Client: How does a small protein grip a site where greasy side chains lie among charged and polar ones, spread across strands and loops? My target is a DUF5348 domain-containing protein from Bacillales, possibly just one domain of it.

Target sequence: MSRGILVFDQSEQEWRAWIGQEAYYIVQGDTFELRVQNRYFRAFLEKDWEWFVTLNYEVVFTLHPQEVYKIRINKQHHMKVGTPF

Starting minibinder, 94 residues: NSKERKMTKKEFERFARSVIKAFGEEGMLPYDLKKFLETKDPKSGAGMLFNQLVDFGIASNFSEEEAKKIVEEEMKAYVEEHKEEAEEEERLLQ

Backbone model:
């Protein structure tokens, strides 16, 4: 898995994973790992009124669009954002 | 269902700063940001991050010009804070 950050794209109303200098789409229904207090938890992304993840199938953790999060993803499971065309 | 939220300038500066800091901590070299600030290459990873942050500011009620200025200044501050690391990386690439 690759280490990076999760940043909200306000104009498209979607999350992006940044791995080094590459960006990847993170959409509703995706799974990744979220860092909380120096530990990584399996996170399942959903949106109702707010964005949230369910951590390890147990705990709901609200994601705030004005926050940046540390994550790990499997790059092969996500589409790379944008061109180079 | 409106997702519109207006930000103060201070809130946007803090957000941009936190994203840039996290970007650097997770493996982006300060040299890569310095190079973007010098070349303004929009196709670089730093250039793509810059544009995403600017778009965030625009969506949050800032003009394009103000959003670009804020993000650029926060990137400059980060590079200055990590100036010695950026210079070391530059030497190793020569």
């Amino acid at each position: 898995m690759s280490r990076g950050i999760l940043v909200f794209d306000q104009s498209e109303q979607e999350w992006r994973a940044w791995i080094g200098q590459e960006a990847y789409y993170i959409v509703q229904g995706d799974t990744f790992e979220l860092r909380v207090q120096n530990r990584y938890f399996r996170a399942f992304l959903e949106k109702d009124w707010e964005w949230f993840v369910t951590l390890n199938y147990e705990v709901v953790f609200t994601l705030h669009p004005q926050e940046v999060y540390k994550i790990r993803i499997n790059k092969q499971h996500h589409m790379k954002v944008g061109t180079p065309f | 269902n409106s997702k519109e939220r207006k930000m103060t300038k201070k809130e946007f500066e803090r957000f941009a700063r936190s994203v840039i800091k996290a970007f650097g901590e997770e493996g982006m070299l300060p040299y890569d940001l310095k190079k973007f600030l010098e070349t303004k290459d929009p196709k670089s990873g730093a250039g793509m991050l810059f544009n995403q942050l600017v778009d965030f500011g625009i969506a949050s009620n800032f003009s394009e010009e103000e959003a670009k200025k804020i993000v650029e200044e926060e990137m400059k501050a980060y590079v200055e804070e990590h100036k010695e690391e950026a210079e070391e990386e530059e030497r190793l690439l020569q």

Consultant: It has to cover nonpolar surface while finding partners for the polar groups it shields from water. All the structures and binding effects we discuss are computed, and nothing is measured. Each round compares a swap in the binder with the parent sequence, meaning the best design so far.

Client: Binder Phe15, in helix 1, rests against the target's loop residue Gln66. What does Phe15Lys do?

Consultant: Predicted binding is greatly reduced, and no reliable bound arrangement emerges. A flexible, charged chain probably cannot replace the ring's broad packing surface.

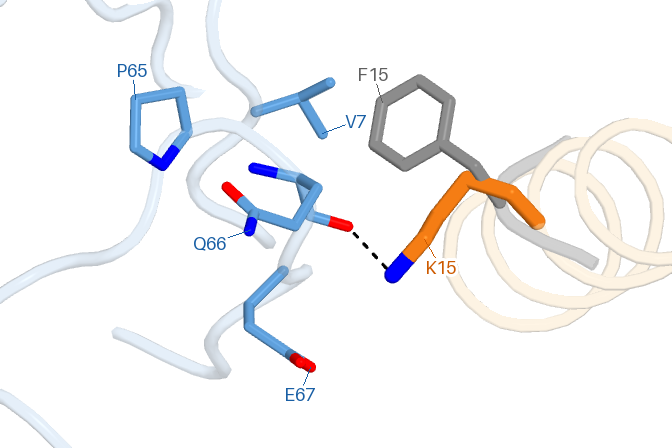
Phe15Lys near target Val7, Pro65, Gln66 and Glu67, with the old side chain gray, the new one orange and target residues blue. Dashes in these pictures mark polar contacts in a single prediction; the description keeps to bonds found in a majority of the models.

Client: In helix 3, binder Gln52 touches target Asp9 and hydrogen-bonds to target Trp18. What about Gln52Asn?

Consultant: That is expected to reduce affinity. The binder's placement becomes uncertain, but asparagine carries the same amide on a chain one carbon shorter, so it may fail to reach those partners.

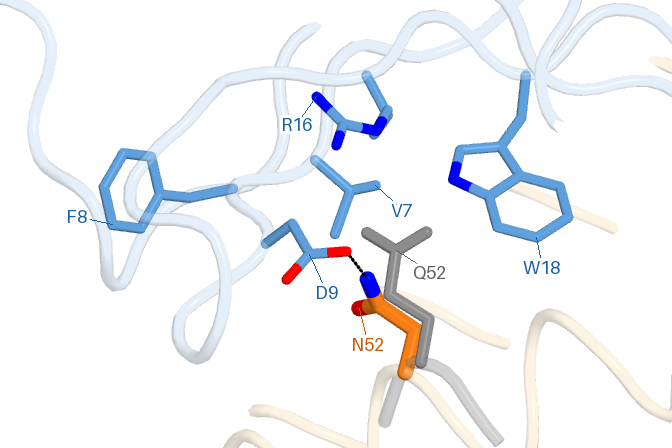
Gln52Asn with target Val7, Phe8, Asp9, Arg16 and Trp18.

Client: Back at the ring against target Gln66, how does Phe15Asn fare?

Consultant: Predicted binding is reduced, again without a dependable model of the complex. Asparagine is neutral, which suggests that losing the ring matters even when no charge is added.

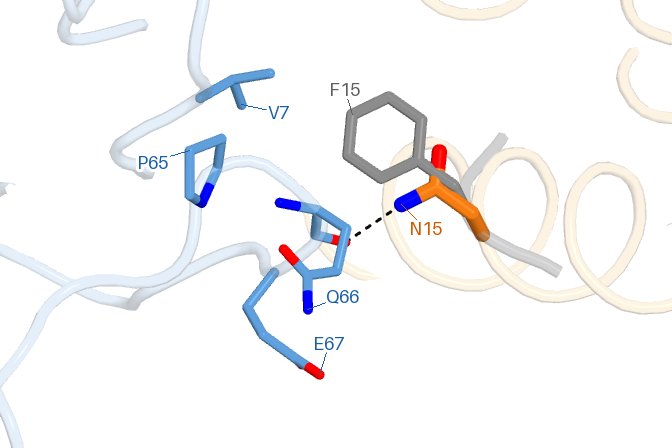
Phe15Asn with target Val7, Pro65, Gln66 and Glu67.

Client: Binder Phe23, in helix 1, lies against Ile5 and Trp18 on the target's strands. What happens with Phe23Ala?

Consultant: Predicted binding is greatly improved, and this becomes the parent sequence. Alanine only grazes target Ile5, and binder Ala22 loses its contact with that residue. However, binder Met28 now reaches target Trp18 and Gly20, while the backbone of binder Ala46 hydrogen-bonds to target Gln21. The bulky ring probably keeps neighboring parts of the binder from settling onto the target.

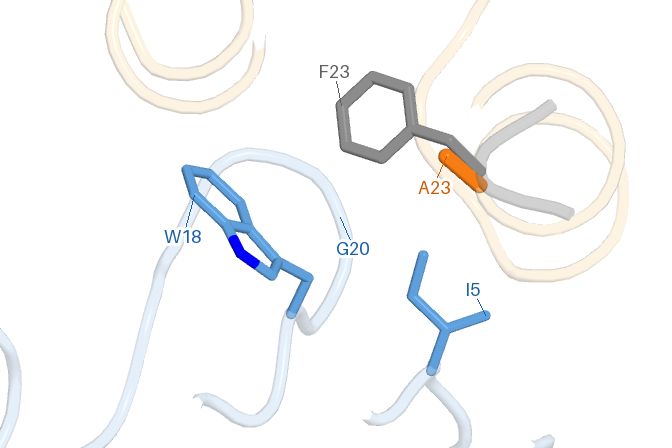
Phe23Ala with target Ile5, Trp18 and Gly20.

Client: Next door, binder Ala22 touches target Val68. How about Ala22Glu?

Consultant: The swap reduces predicted binding. Glutamate contacts target Val68 and Lys70, and binder Glu26 gains a backbone hydrogen bond with target Gly20. But binder Met28 leaves that glycine, and binder Gly45 and Ala46 lose their backbone bonds to target Gln21. Accommodating the longer side chain seems to disturb the fit along that target loop.

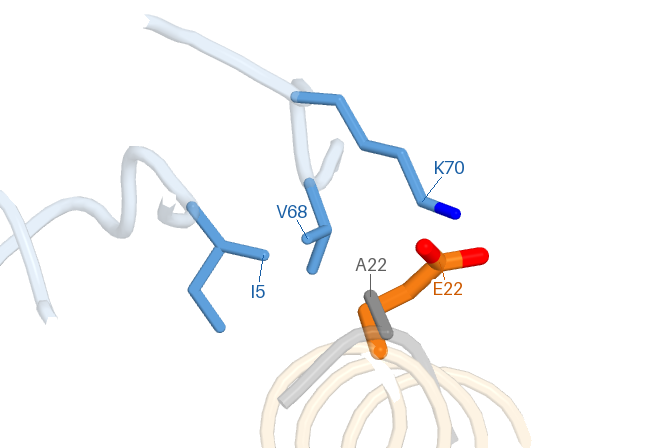
Ala22Glu with target Ile5, Val68 and Lys70.

Client: Binder Glu25, in helix 1, makes a salt bridge with target Lys70 and a backbone hydrogen bond to target Arg3. What follows from Glu25Trp?

Consultant: Expected affinity falls sharply. Tryptophan leans on Lys70 but cannot pair with its charge, and binder Glu26 loses its own bridge to that lysine. A few new contacts appear nearby, apparently too little to repay the loss of both charge pairs.

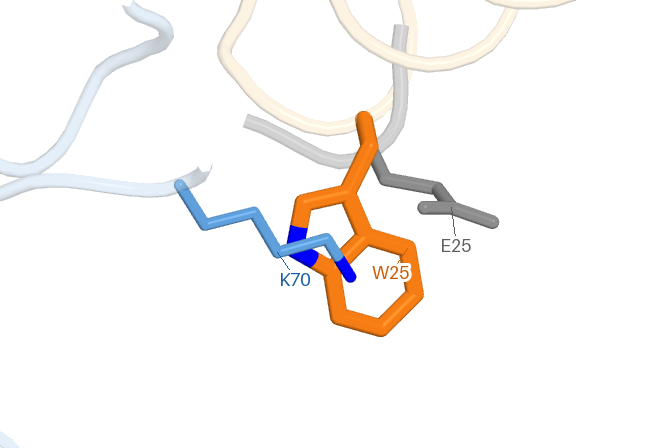
Glu25Trp with target Lys70.

Client: Binder Phe56, in helix 3, meets target loop residues Gln10, Pro65 and Gln66. What does the round with Phe56Met show?

Consultant: It is expected to enhance affinity, so Met56 joins Ala23 in the parent sequence. Methionine keeps the Gln10 and Gln66 contacts and gives up Pro65, while binder Gln52 gains packing against target Val7 and Arg16. A flexible hydrophobic chain may let the helix seat better, even though binder Asp55 now sits near the similarly charged target Asp9.

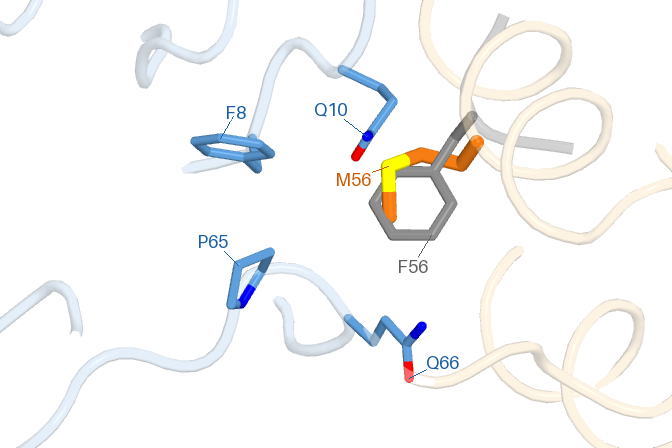
Phe56Met with target Phe8, Gln10, Pro65 and Gln66.

Client: And Asp55Leu, at that binder acid beside target Asp9?

Consultant: Predicted binding is reduced. Leucine removes the like-charge pairing and only brushes target Gln10 and Ser11. The contacts don't explain the result, though a greasy group may be poorly suited to this polar edge.

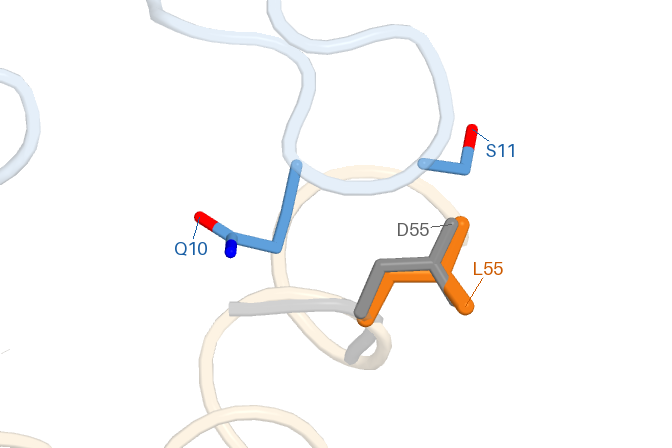
Asp55Leu with target Gln10 and Ser11.

Client: Binder Glu26, in helix 1, forms salt bridges with target Arg3 and Lys70 and also lies against target Gly4 and Ile5. What is the effect of Glu26Lys?

Consultant: A large reduction in affinity is predicted. Lysine still touches target Arg3, Gly4 and Lys70, and makes a backbone bond with target Gly20, but both bridges vanish and its charge approaches target Arg35. Attraction to this basic patch probably turns into repulsion.

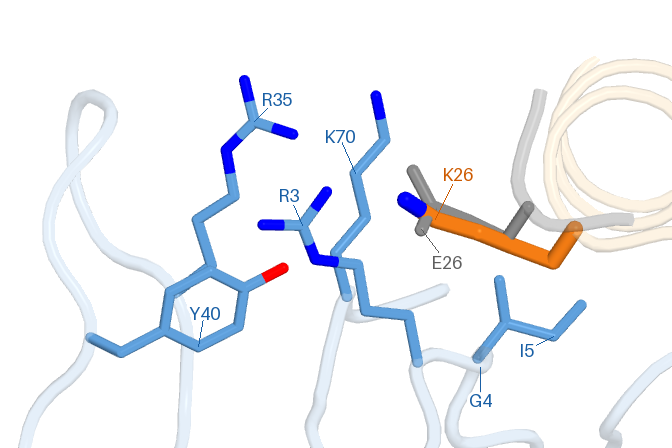
Glu26Lys with target Arg3, Gly4, Ile5, Arg35, Tyr40 and Lys70.

Client: Also in helix 1, binder Val19 nestles against target Val7 and Val68. How does Val19Ser compare?

Consultant: Predicted binding is reduced. Serine makes only glancing contact with target Ile5 and Val68. Binder Gln52 picks up target Phe8, but a small hydroxyl side chain likely leaves the hydrophobic patch poorly covered.

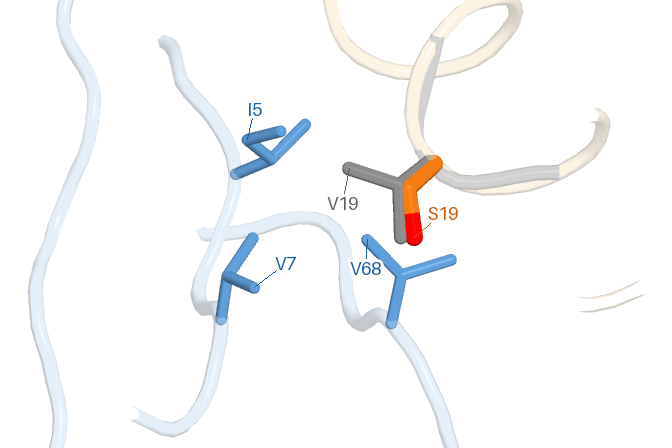
Val19Ser with target Ile5, Val7 and Val68.

Client: Binder Ser44, in a loop, just skims target Gln21. What about Ser44Glu?

Consultant: This is expected to reduce affinity greatly. Glutamate finds no lasting partner, binder Met28 loses target Gln21, and binder Met56 loses target Gln66. The cause is unclear from the contacts, although serine may help shape the turn into helix 3.

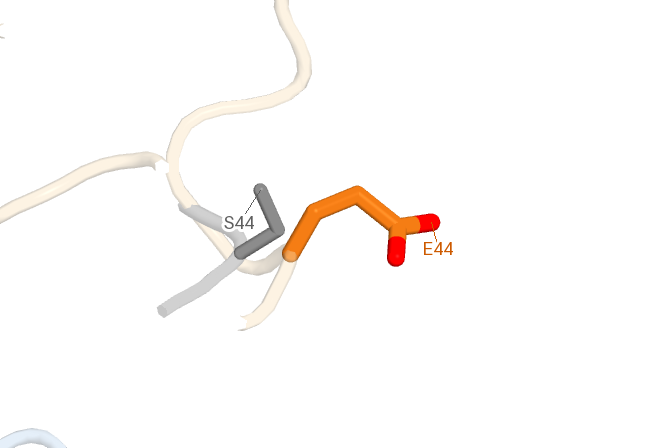
Ser44Glu with the old binder overlaid on the new pose and no target residue near enough to draw.

Client: Returning to the binder valine against target Val7 and Val68, what does Val19Ile do?

Consultant: It sharply reduces predicted binding. Isoleucine touches the same two valines, while binder Phe15 loses target Glu67. That modest change hardly explains so large an effect. Taken with the serine result, it suggests a closely fitted space with little room for an extra carbon.

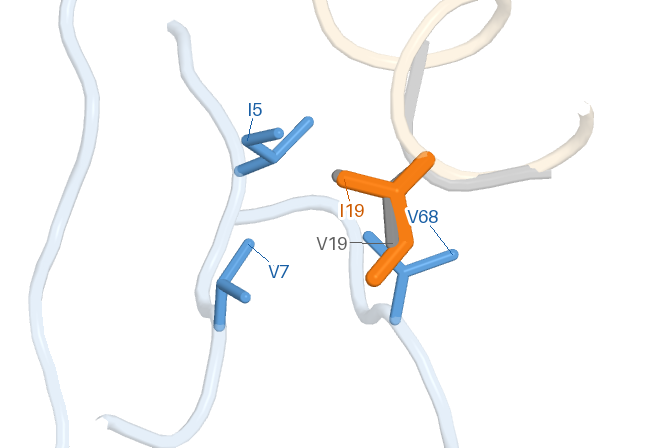
Val19Ile with target Ile5, Val7 and Val68.

Client: At the binder's tip, Asn1 lightly brushes target Gln13, Lys47 and Trp49. And Asn1Met?

Consultant: Predicted binding is essentially unchanged, so the parent sequence keeps asparagine. Methionine does lie against target Trp49, but a contact from a presumably mobile chain end may be worth little.

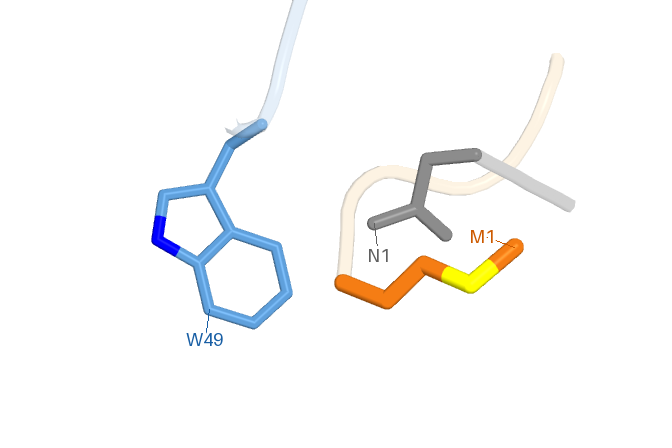
Asn1Met near target Trp49, with the old binder overlaid on the new pose.

Client: Binder Arg5, in a loop, hydrogen-bonds through its backbone to target Gln66. What happens with Arg5Lys?

Consultant: Expected affinity stays about the same, and the swap is not carried forward. The bond persists, which makes sense because it uses the main chain, and lysine also preserves the positive charge.

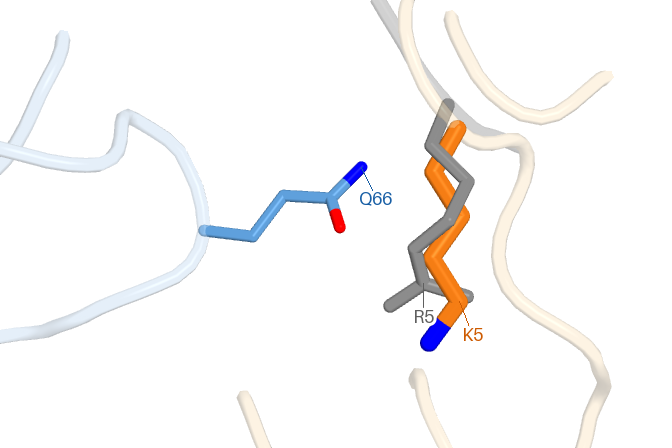
Arg5Lys with target Gln66.

Client: In the current parent sequence, Phe15 covers target Gln66 and Glu67. How does Phe15His fare?

Consultant: Predicted binding is reduced. Histidine touches Gln66 and hydrogen-bonds to its backbone, but no longer covers Glu67. Binder Met56 also trades target Gln66 for Phe8. Together with lysine and asparagine, this suggests that a broad nonpolar face matters more here than an added hydrogen bond.

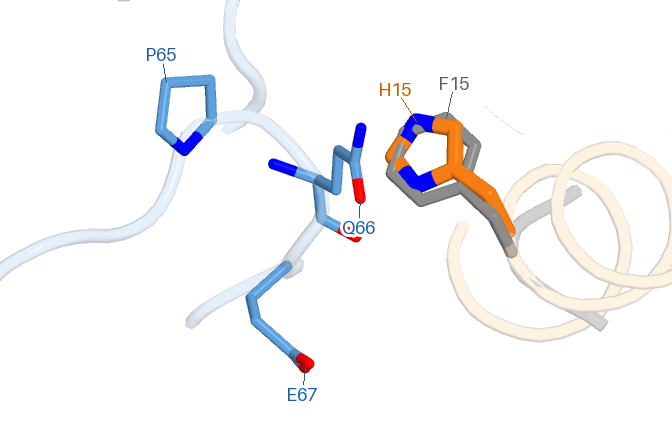
Phe15His with target Pro65, Gln66 and Glu67.

Client: Binder Gly45 begins helix 3, its backbone hydrogen-bonded to target Gln21. What comes of Gly45Gln?

Consultant: Predicted affinity drops steeply. Glutamine bonds to the backbone of target Gly20 and touches Gln21, but the binder shifts. Its Val19 leaves target Val7, its Met28 leaves target Gln21, and its Asp32 loses a hydrogen bond to that same glutamine. Having no side chain probably lets glycine approach the loop closely.

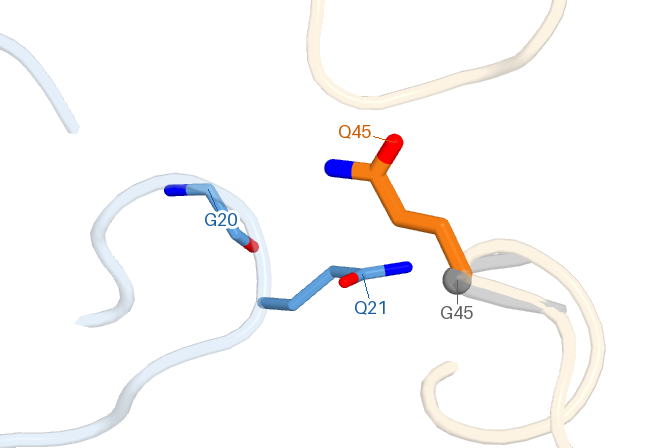
Gly45Gln near target Gly20 and Gln21, with the old binder overlaid on the new pose.

Client: Which design ranks highest overall?

Consultant: Phe23Ala/Phe56Met, with greatly improved predicted binding over the start and a confidently modelled interface.

Its sequence is: NSKERKMTKKEFERFARSVIKAAGEEGMLPYDLKKFLETKDPKSGAGMLFNQLVDMGIASNFSEEEAKKIVEEEMKAYVEEHKEEAEEEERLLQ

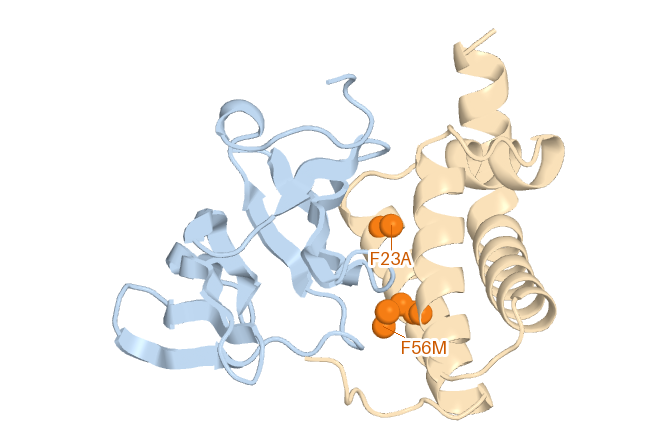
The whole complex, with the target pale blue, the binder pale orange and the Phe23Ala/Phe56Met side chains as orange spheres.

Client: So what does this target want from a binder?

Consultant: The predictions favor carefully sized nonpolar side chains on binder helix 1: Phe15 over target Gln66 and Glu67, Val19 against target Val7 and Val68, and small alanines at binder positions 22 and 23. They also favor acids facing the basic patch, with binder Glu25 and Glu26 pairing with target Lys70, and Glu26 with target Arg3 too.

On helix 3, they favor glycine at 45 beside target Gln21, glutamine's reach at 52 for hydrogen bonds to target Trp18 and the strand backbone, and methionine over phenylalanine at 56. Binder Met28, Met48 and Leu49 cover target Trp18, and binder Asp32 bonds to target Gln21, though no swap tests those positions.

The changes to avoid, by these predictions, are polar replacements at binder positions 15 and 19, extra bulk at 19, 22, 23 and 45, and loss of the acids at 25 and 26. Binder Ser44 and Asp55 are also preferred to glutamate and leucine respectively, so a residue with little direct contact is not necessarily free to change.